The target is a PIN domain-containing protein from Pseudomonadota.

Target sequence: MKPLVYVETSVISYLTARPSRDVLTAARQVWTRDWWDQADQYWVRAISELVIDEASKGDPEAARRRLDVVRSIDILLVNPDCERLAQRIIEAGALPATEAEDALHVALASYHGARYLLSWNFAHLVGPDQKKHLLDTLVSLGQTPALLTTPEELLEGMR

Starting minibinder: MSDEERRDFAIKLLLAVRSGSGVPDPEEVVDAMIKIAKSPEEKEAIEKVAKEKNLKKKLKELKKIIEKSDDKYLAITRFALEEVVEAVVKQ

Modelled complex:
Amino acid sequence: MKPLVYVETSVISYLTARPSRDVLTAARQVWTRDWWDQADQYWVRAISELVIDEASKGDPEAARRRLDVVRSIDILLVNPDCERLAQRIIEAGALPATEAEDALHVALASYHGARYLLSWNFAHLVGPDQKKHLLDTLVSLGQTPALLTTPEELLEGMR
Amino acid sequence: MSDEERRDFAIKLLLAVRSGSGVPDPEEVVDAMIKIAKSPEEKEAIEKVAKEKNLKKKLKELKKIIEKSDDKYLAITRFALEEVVEAVVKQ
């Protein structure tokens, strides 16, 4: 039985963006493509309504490309319980109030039982202490937390 | 409509609303919501609200229907509806 991976919007963005001349960005694009192409062997993938919302913004052609690659990916419901969980994450100080969408991604992943929250965007979570605070907060709220990770990190575990 | 057709329609609606120039058409969004809704009870509720002549009241009632729904494809239409609400607020 394959674990569930919640795929956050930044992963879809790196997957579909034009090749970058920036070395770090280009490396992330390669890792994202490599993970995506192998993912079904190891994982069940899901996105959410929030991912659909975020992916549909901006340049129309870029938005179409993002939504095309997720056509067959399951969509997790944003319901009042997810919204309440996201609110509690912010109230506990585990994520700042300015990151309401990040908190909702975390809540969606944990509430729906994902093993991993796959994202490039959580780089602003500083150090292991803040990550531990987030995990501890989710446990205290009755969740089995989804673990924050990147395509690079998951690829290493697959090899 | 199959679940796959409902999904495609909801996503196409959202893209159309966001890529369009000018004010989103409330009637197109409402018509799409009726088509996407799977539950006969939800379809009927949306159809009843569609007859409301006060635009602000109509949009408020449609949002309530979506927020109570567990239909994830109908739920996607809320983002298109929010674009319409924002356009109305801007005049």

All structures and binding outcomes here are predicted from modeled complexes, not measured.

## Mutant 1

Are the binder swaps R7I and R18Y a gain, a loss or neutral for binding? A large predicted loss against the starting design, our first reference. Both arginines sit on helix 1. R7 hydrogen-bonds to the backbone of target V70, R71 and I73, while R18 forms a salt bridge with target D53 and a hydrogen bond with S56. Neither replacement is charged, and isoleucine's side chain cannot hydrogen-bond, which may explain why the mutant cannot be placed reliably on the target.

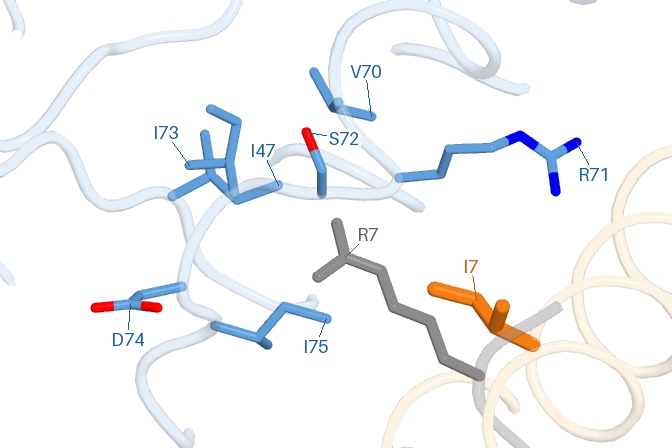
R7I near target V70, R71 and I73, with the old side chain gray, the new one orange and target residues blue. Here and below, any dashes link polar atoms that lie close in one sampled model; the discussion ignores those that don't recur across predictions.

## Mutant 2

With E47K, would the complex be more or less stable? About equally stable, the model predicts. Neither side chain at this helix 3 position steadily touches the target, so the charge reversal probably goes unfelt. The reference keeps E47.

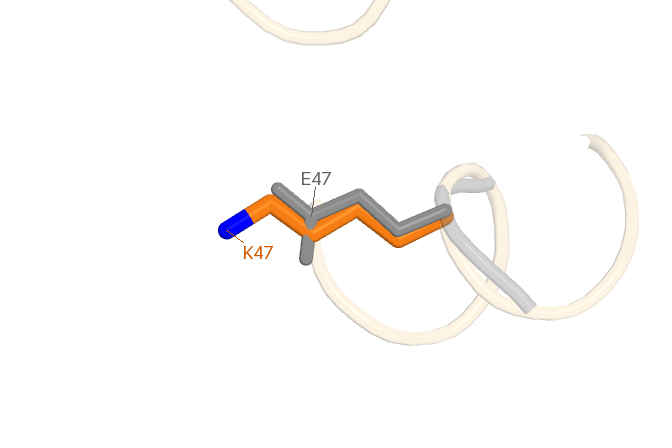
E47K, with no target residue close enough to draw.

## Mutant 3

Consider R7E with D8E. Do they raise, lower or preserve binding? They lower predicted binding sharply. E8 keeps the salt bridge to target R71, but E7 trades three backbone partners for one, target S72. Binder K72 also loses its salt bridge to target D74. Glutamate probably cannot stand in for arginine as a donor to backbone carbonyls.

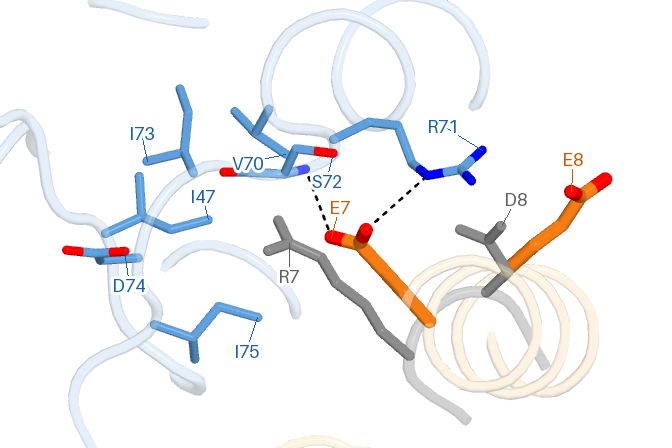
R7E and D8E beside target V70 to I75.

## Mutant 4

Which way, if any, would E42D and F79Y move binding? Upward, by prediction, and this mutant becomes the reference. Position 42, on helix 3, stays clear of the target. On helix 5, Y79 lies against target E49 and D53 just as F79 does. A hydroxyl may suit those acidic neighbors, but no new contact at either position explains the gain.

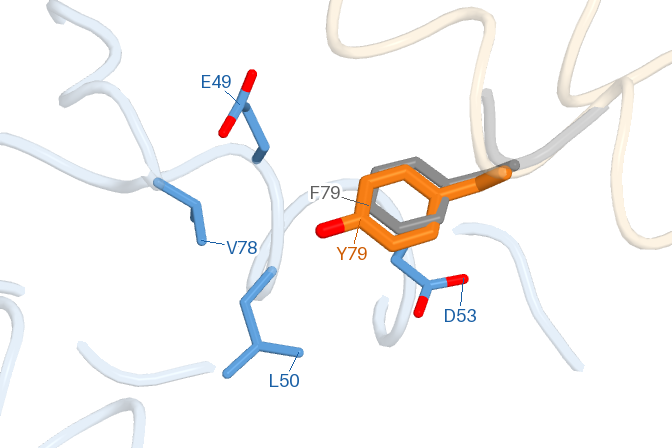
F79Y beside target E49 and D53.

## Mutant 5

Is E47K a gain, a loss or neutral in this new reference? Neutral, as modeled. The position again has no lasting target contact, and the swap is left out.

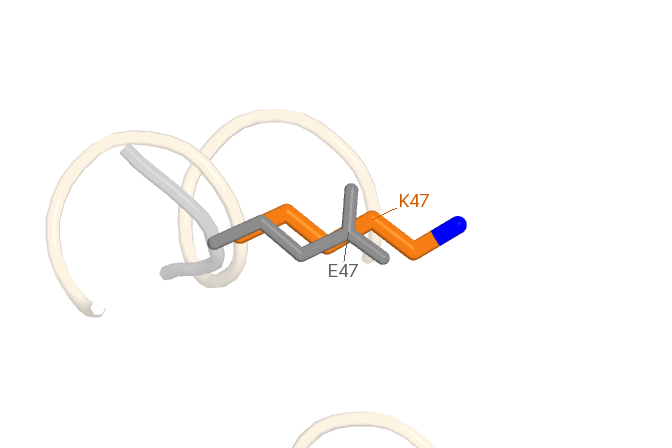
E47K, with no target residue within drawing range.

## Mutant 6

Would S21E and A75V make the complex more or less stable? Less stable, in the prediction. Loop position 21 stays off the target. On helix 5, V75 rests against target E49 as alanine does, and binder K72 gains contact with target L77. These contacts do not explain the decline.

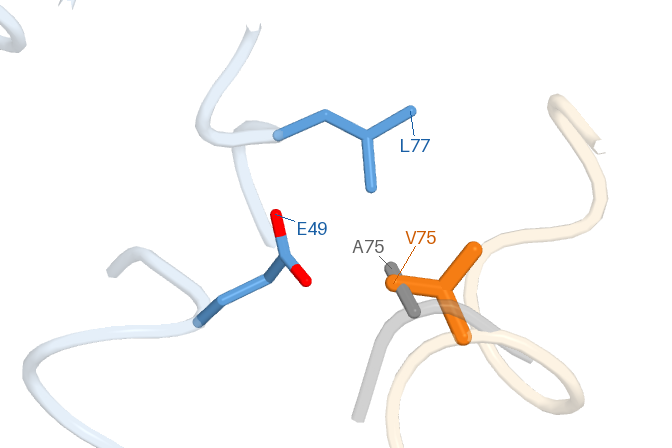
A75V near target E49 and L77.

## Mutant 7

Take P24D with A75V. Is binding raised, lowered or preserved? Greatly lowered, the model says. V75 still meets target E49, and binder K72 again reaches target L77. Position 24 has no steady target contact, though losing proline could loosen its loop.

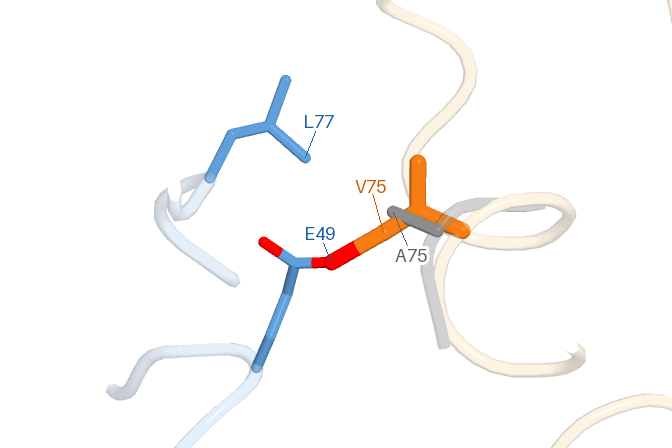
A75V with target E49 and L77.

## Mutant 8

In what direction would E28A, D70K, A75I and Y79F move binding? Far downward, by prediction. Binder I75 only grazes target E49 and L77, while binder K72 gains L77 but loses its packing and backbone hydrogen bond with target I75. Loop position 70 gives up a faint touch on L77, F79 keeps the ring's contacts, and position 28 stays away. The disturbance around K72 may matter, but no single swap can be blamed.

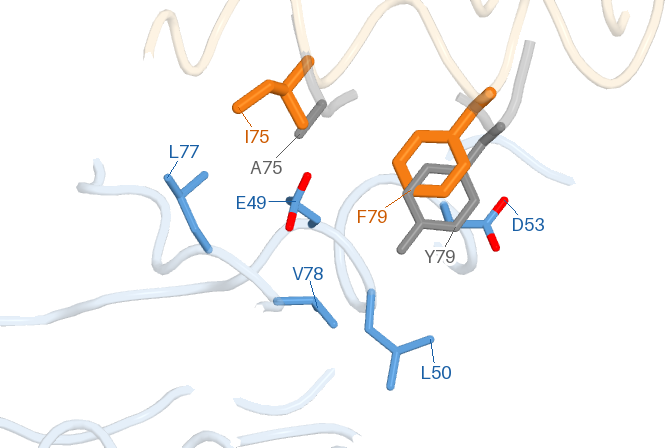
Y79F and A75I near target E49, D53 and L77.

## Mutant 9

Does A75V alone count as a gain, a loss or neutral? A large predicted loss. Valine keeps the contact with target E49, but binder K72 shifts its packing from target I75 to L77. In this background, the branched side chain seems to fit poorly beside the K72 loop.

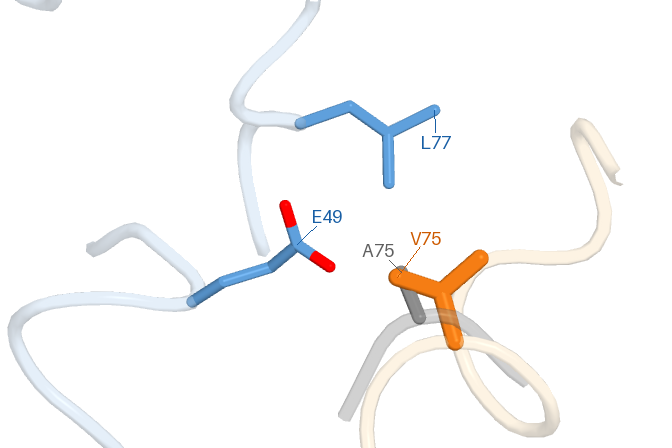
A75V alongside target E49 and L77.

## Mutant 10

If A75V and E86K went in, would the complex be more or less stable? Much less stable, as modeled. Binder K72 again leaves target I75 for L77, and position 86, on helix 5, makes no steady contact. Valine alone could account for this result.

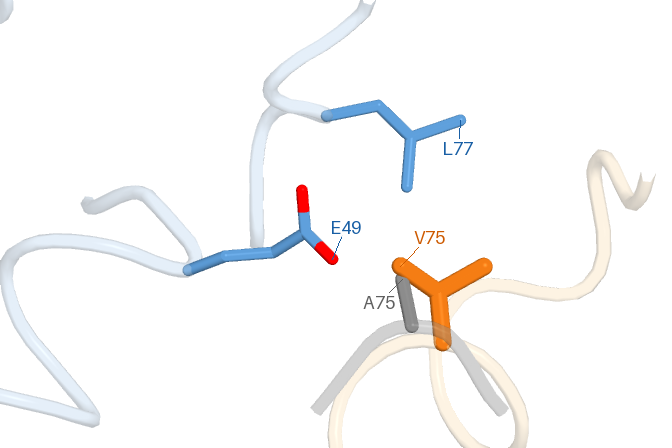
A75V next to target E49 and L77.

## Mutant 11

Consider R7K with K72G. Do they raise, lower or preserve binding? They lower predicted binding substantially. K7 keeps hydrogen bonds to the backbone of target R71 and I73 but loses V70. G72 only brushes target E49 and L77, giving up the salt bridge to D74 and both contacts with I75. Binder K12 also ends up near target R71, a like charge. The hold on this target loop probably weakens from both sides.

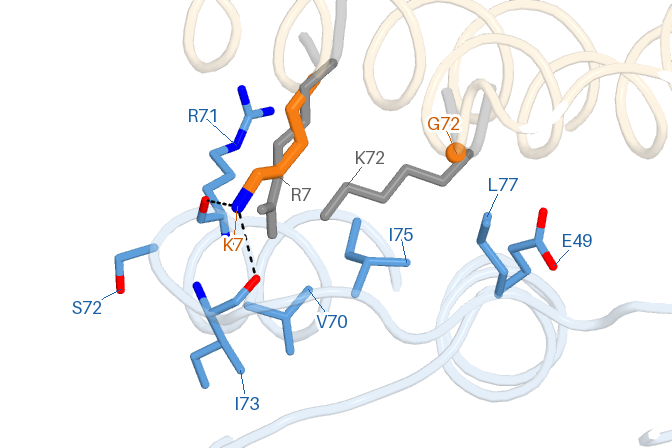
R7K and K72G near target V70, R71, I73 and I75.

## Mutant 12

Where would R7W, L14S, R18Y and D70I take binding? Steeply downward in the prediction, with no dependable binding arrangement. Both arginines give way to aromatics, and L14, which lies against target S56, shrinks to serine. Position 70 has only a light touch on target L77 to lose, so helix 1 is the likelier cause.

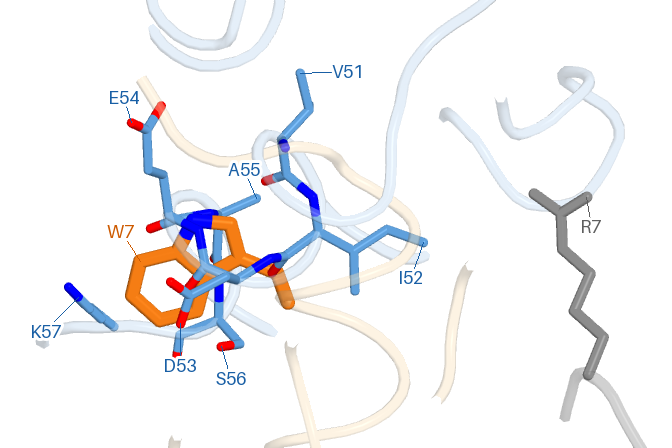
R7W, from the mutant overlaid on the reference pose, with target V51 to K57 drawn.

## Mutant 13

Are V49A, D70G, A75V and E83D together a gain, a loss or neutral? A predicted gain, and all four enter the reference. V75 now packs against target L77 as well as E49. Binder K72 adds L77 without losing target I75, and binder Y79 hydrogen-bonds to target E49. Binder positions 49 and 83 make no steady contact, and G70 still skims L77. Glycine may let the loop accommodate valine, though no mutant isolates that effect.

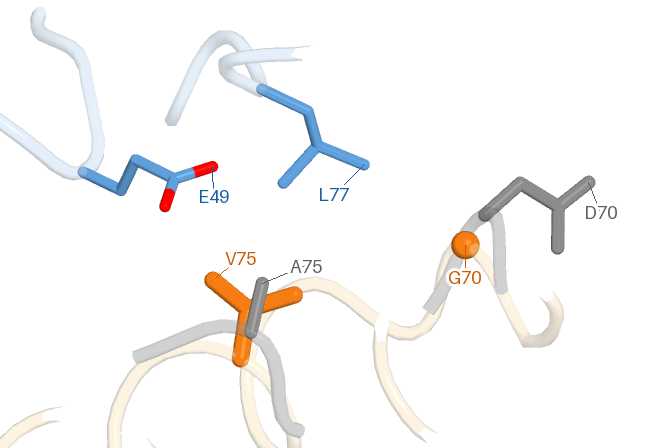
A75V and D70G near target E49 and L77.

## Mutant 14

Would E4K and Y79F leave the complex more or less stable? Less stable, the model predicts. F79 keeps its packing but cannot hydrogen-bond to target E49, and binder V75 slips off target L77. Position 4, on helix 1, has no steady contact, so the missing hydroxyl is the likelier, though unproven, cause.

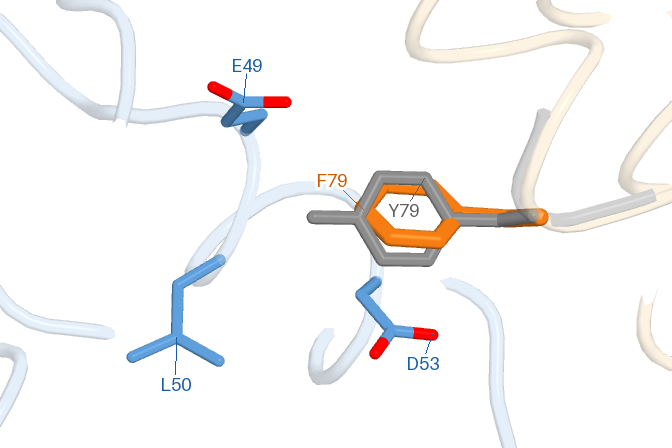
Y79F beside target E49, L50 and D53.

## Mutant 15

Take Y73E. Does it raise, lower or preserve binding? It raises predicted binding and joins the reference. On helix 5, tyrosine only grazes target I75, and glutamate makes no steady contact. Binder I76 now packs against target I75 and binder I11 against target R71, while R7 loses its V70 hydrogen bond and R71 packing, and L15 leaves target S56. Removing the ring may let the helices settle differently.

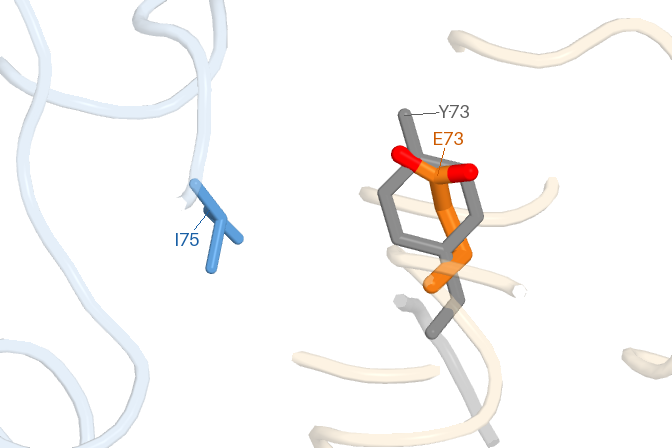
Y73E near target I75.

## Mutant 16

In what direction would D8H, L14K, R18W and E67S move binding? Far downward, by prediction, and the model finds no convincing placement. The swaps remove the acid paired with target R71, the leucine against S56, the arginine paired with D53 and the helix 4 glutamate against P80. K14 could also repel target K57. Their separate costs are unknown.

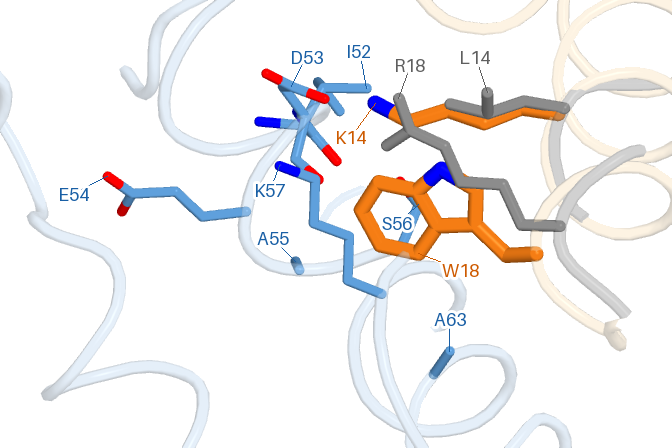
R18W and L14K, overlaid on the reference pose, near target D53, S56 and K57.

## Mutant 17

Are I11S, R18M, E67D and V75I a gain, a loss or neutral? A large predicted loss, with the binder's placement uncertain. Serine lacks the greasy bulk that I11 sets against target L67, and methionine cannot form R18's salt bridge to target D53. The other swaps alter side chains touching target P80, E49 and L77, so several causes are plausible.

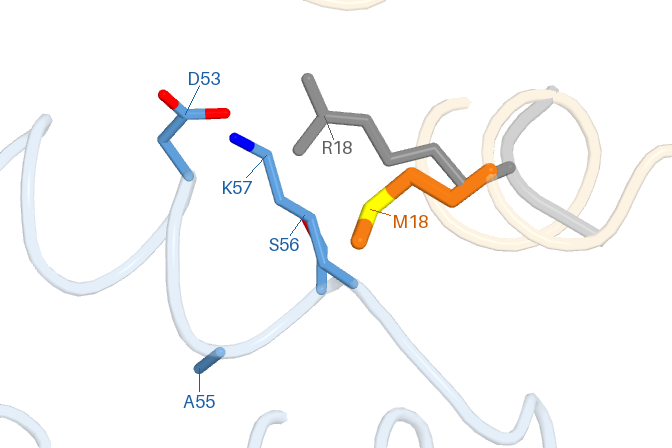
R18M, overlaid on the reference pose, near target D53, S56 and K57.

## What the target wants

The best design is mutant 15, carrying E42D, V49A, D70G, Y73E, A75V, F79Y and E83D. Its modeled interface is confident, and its predicted binding is far better than the start's.

Final sequence: MSDEERRDFAIKLLLAVRSGSGVPDPEEVVDAMIKIAKSPEDKEAIEKAAKEKNLKKKLKELKKIIEKSGDKELVITRYALEDVVEAVVKQ

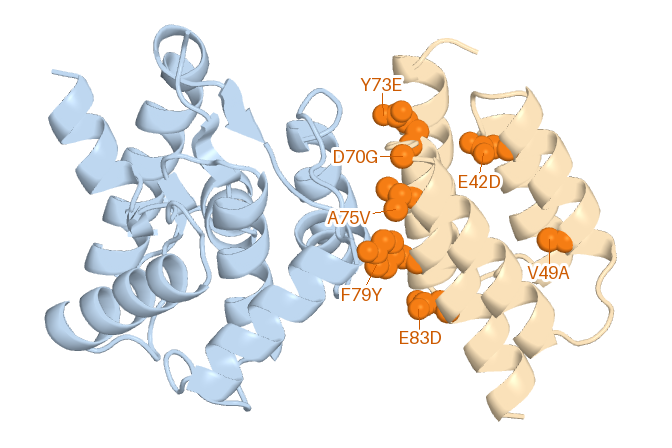
The final complex, with the target pale blue, the binder pale orange and side chains that differ from the start as orange spheres.

On helix 1, the predictions favor R7 for the backbone of target R71 and I73, an acid at 8 for R71, and R18 for D53 and S56. Between them, nonpolar I11, L14 and L15 cover target S56, A63, R64 and L67.

In the loop and helix 5, they favor K72 for target D74 and I75, I76 against target I52 and I75, and R78 and the Y79 hydroxyl for target E49. Glutamate is preferred to tyrosine at 73. Valine at 75 is favored only in the background containing G70, A49 and D83.

The predictions argue against replacing R7 or R18, stripping the K72 side chain, or enlarging position 75 on its own. The evidence for the first two comes from combined swaps, so each residue's share remains uncertain.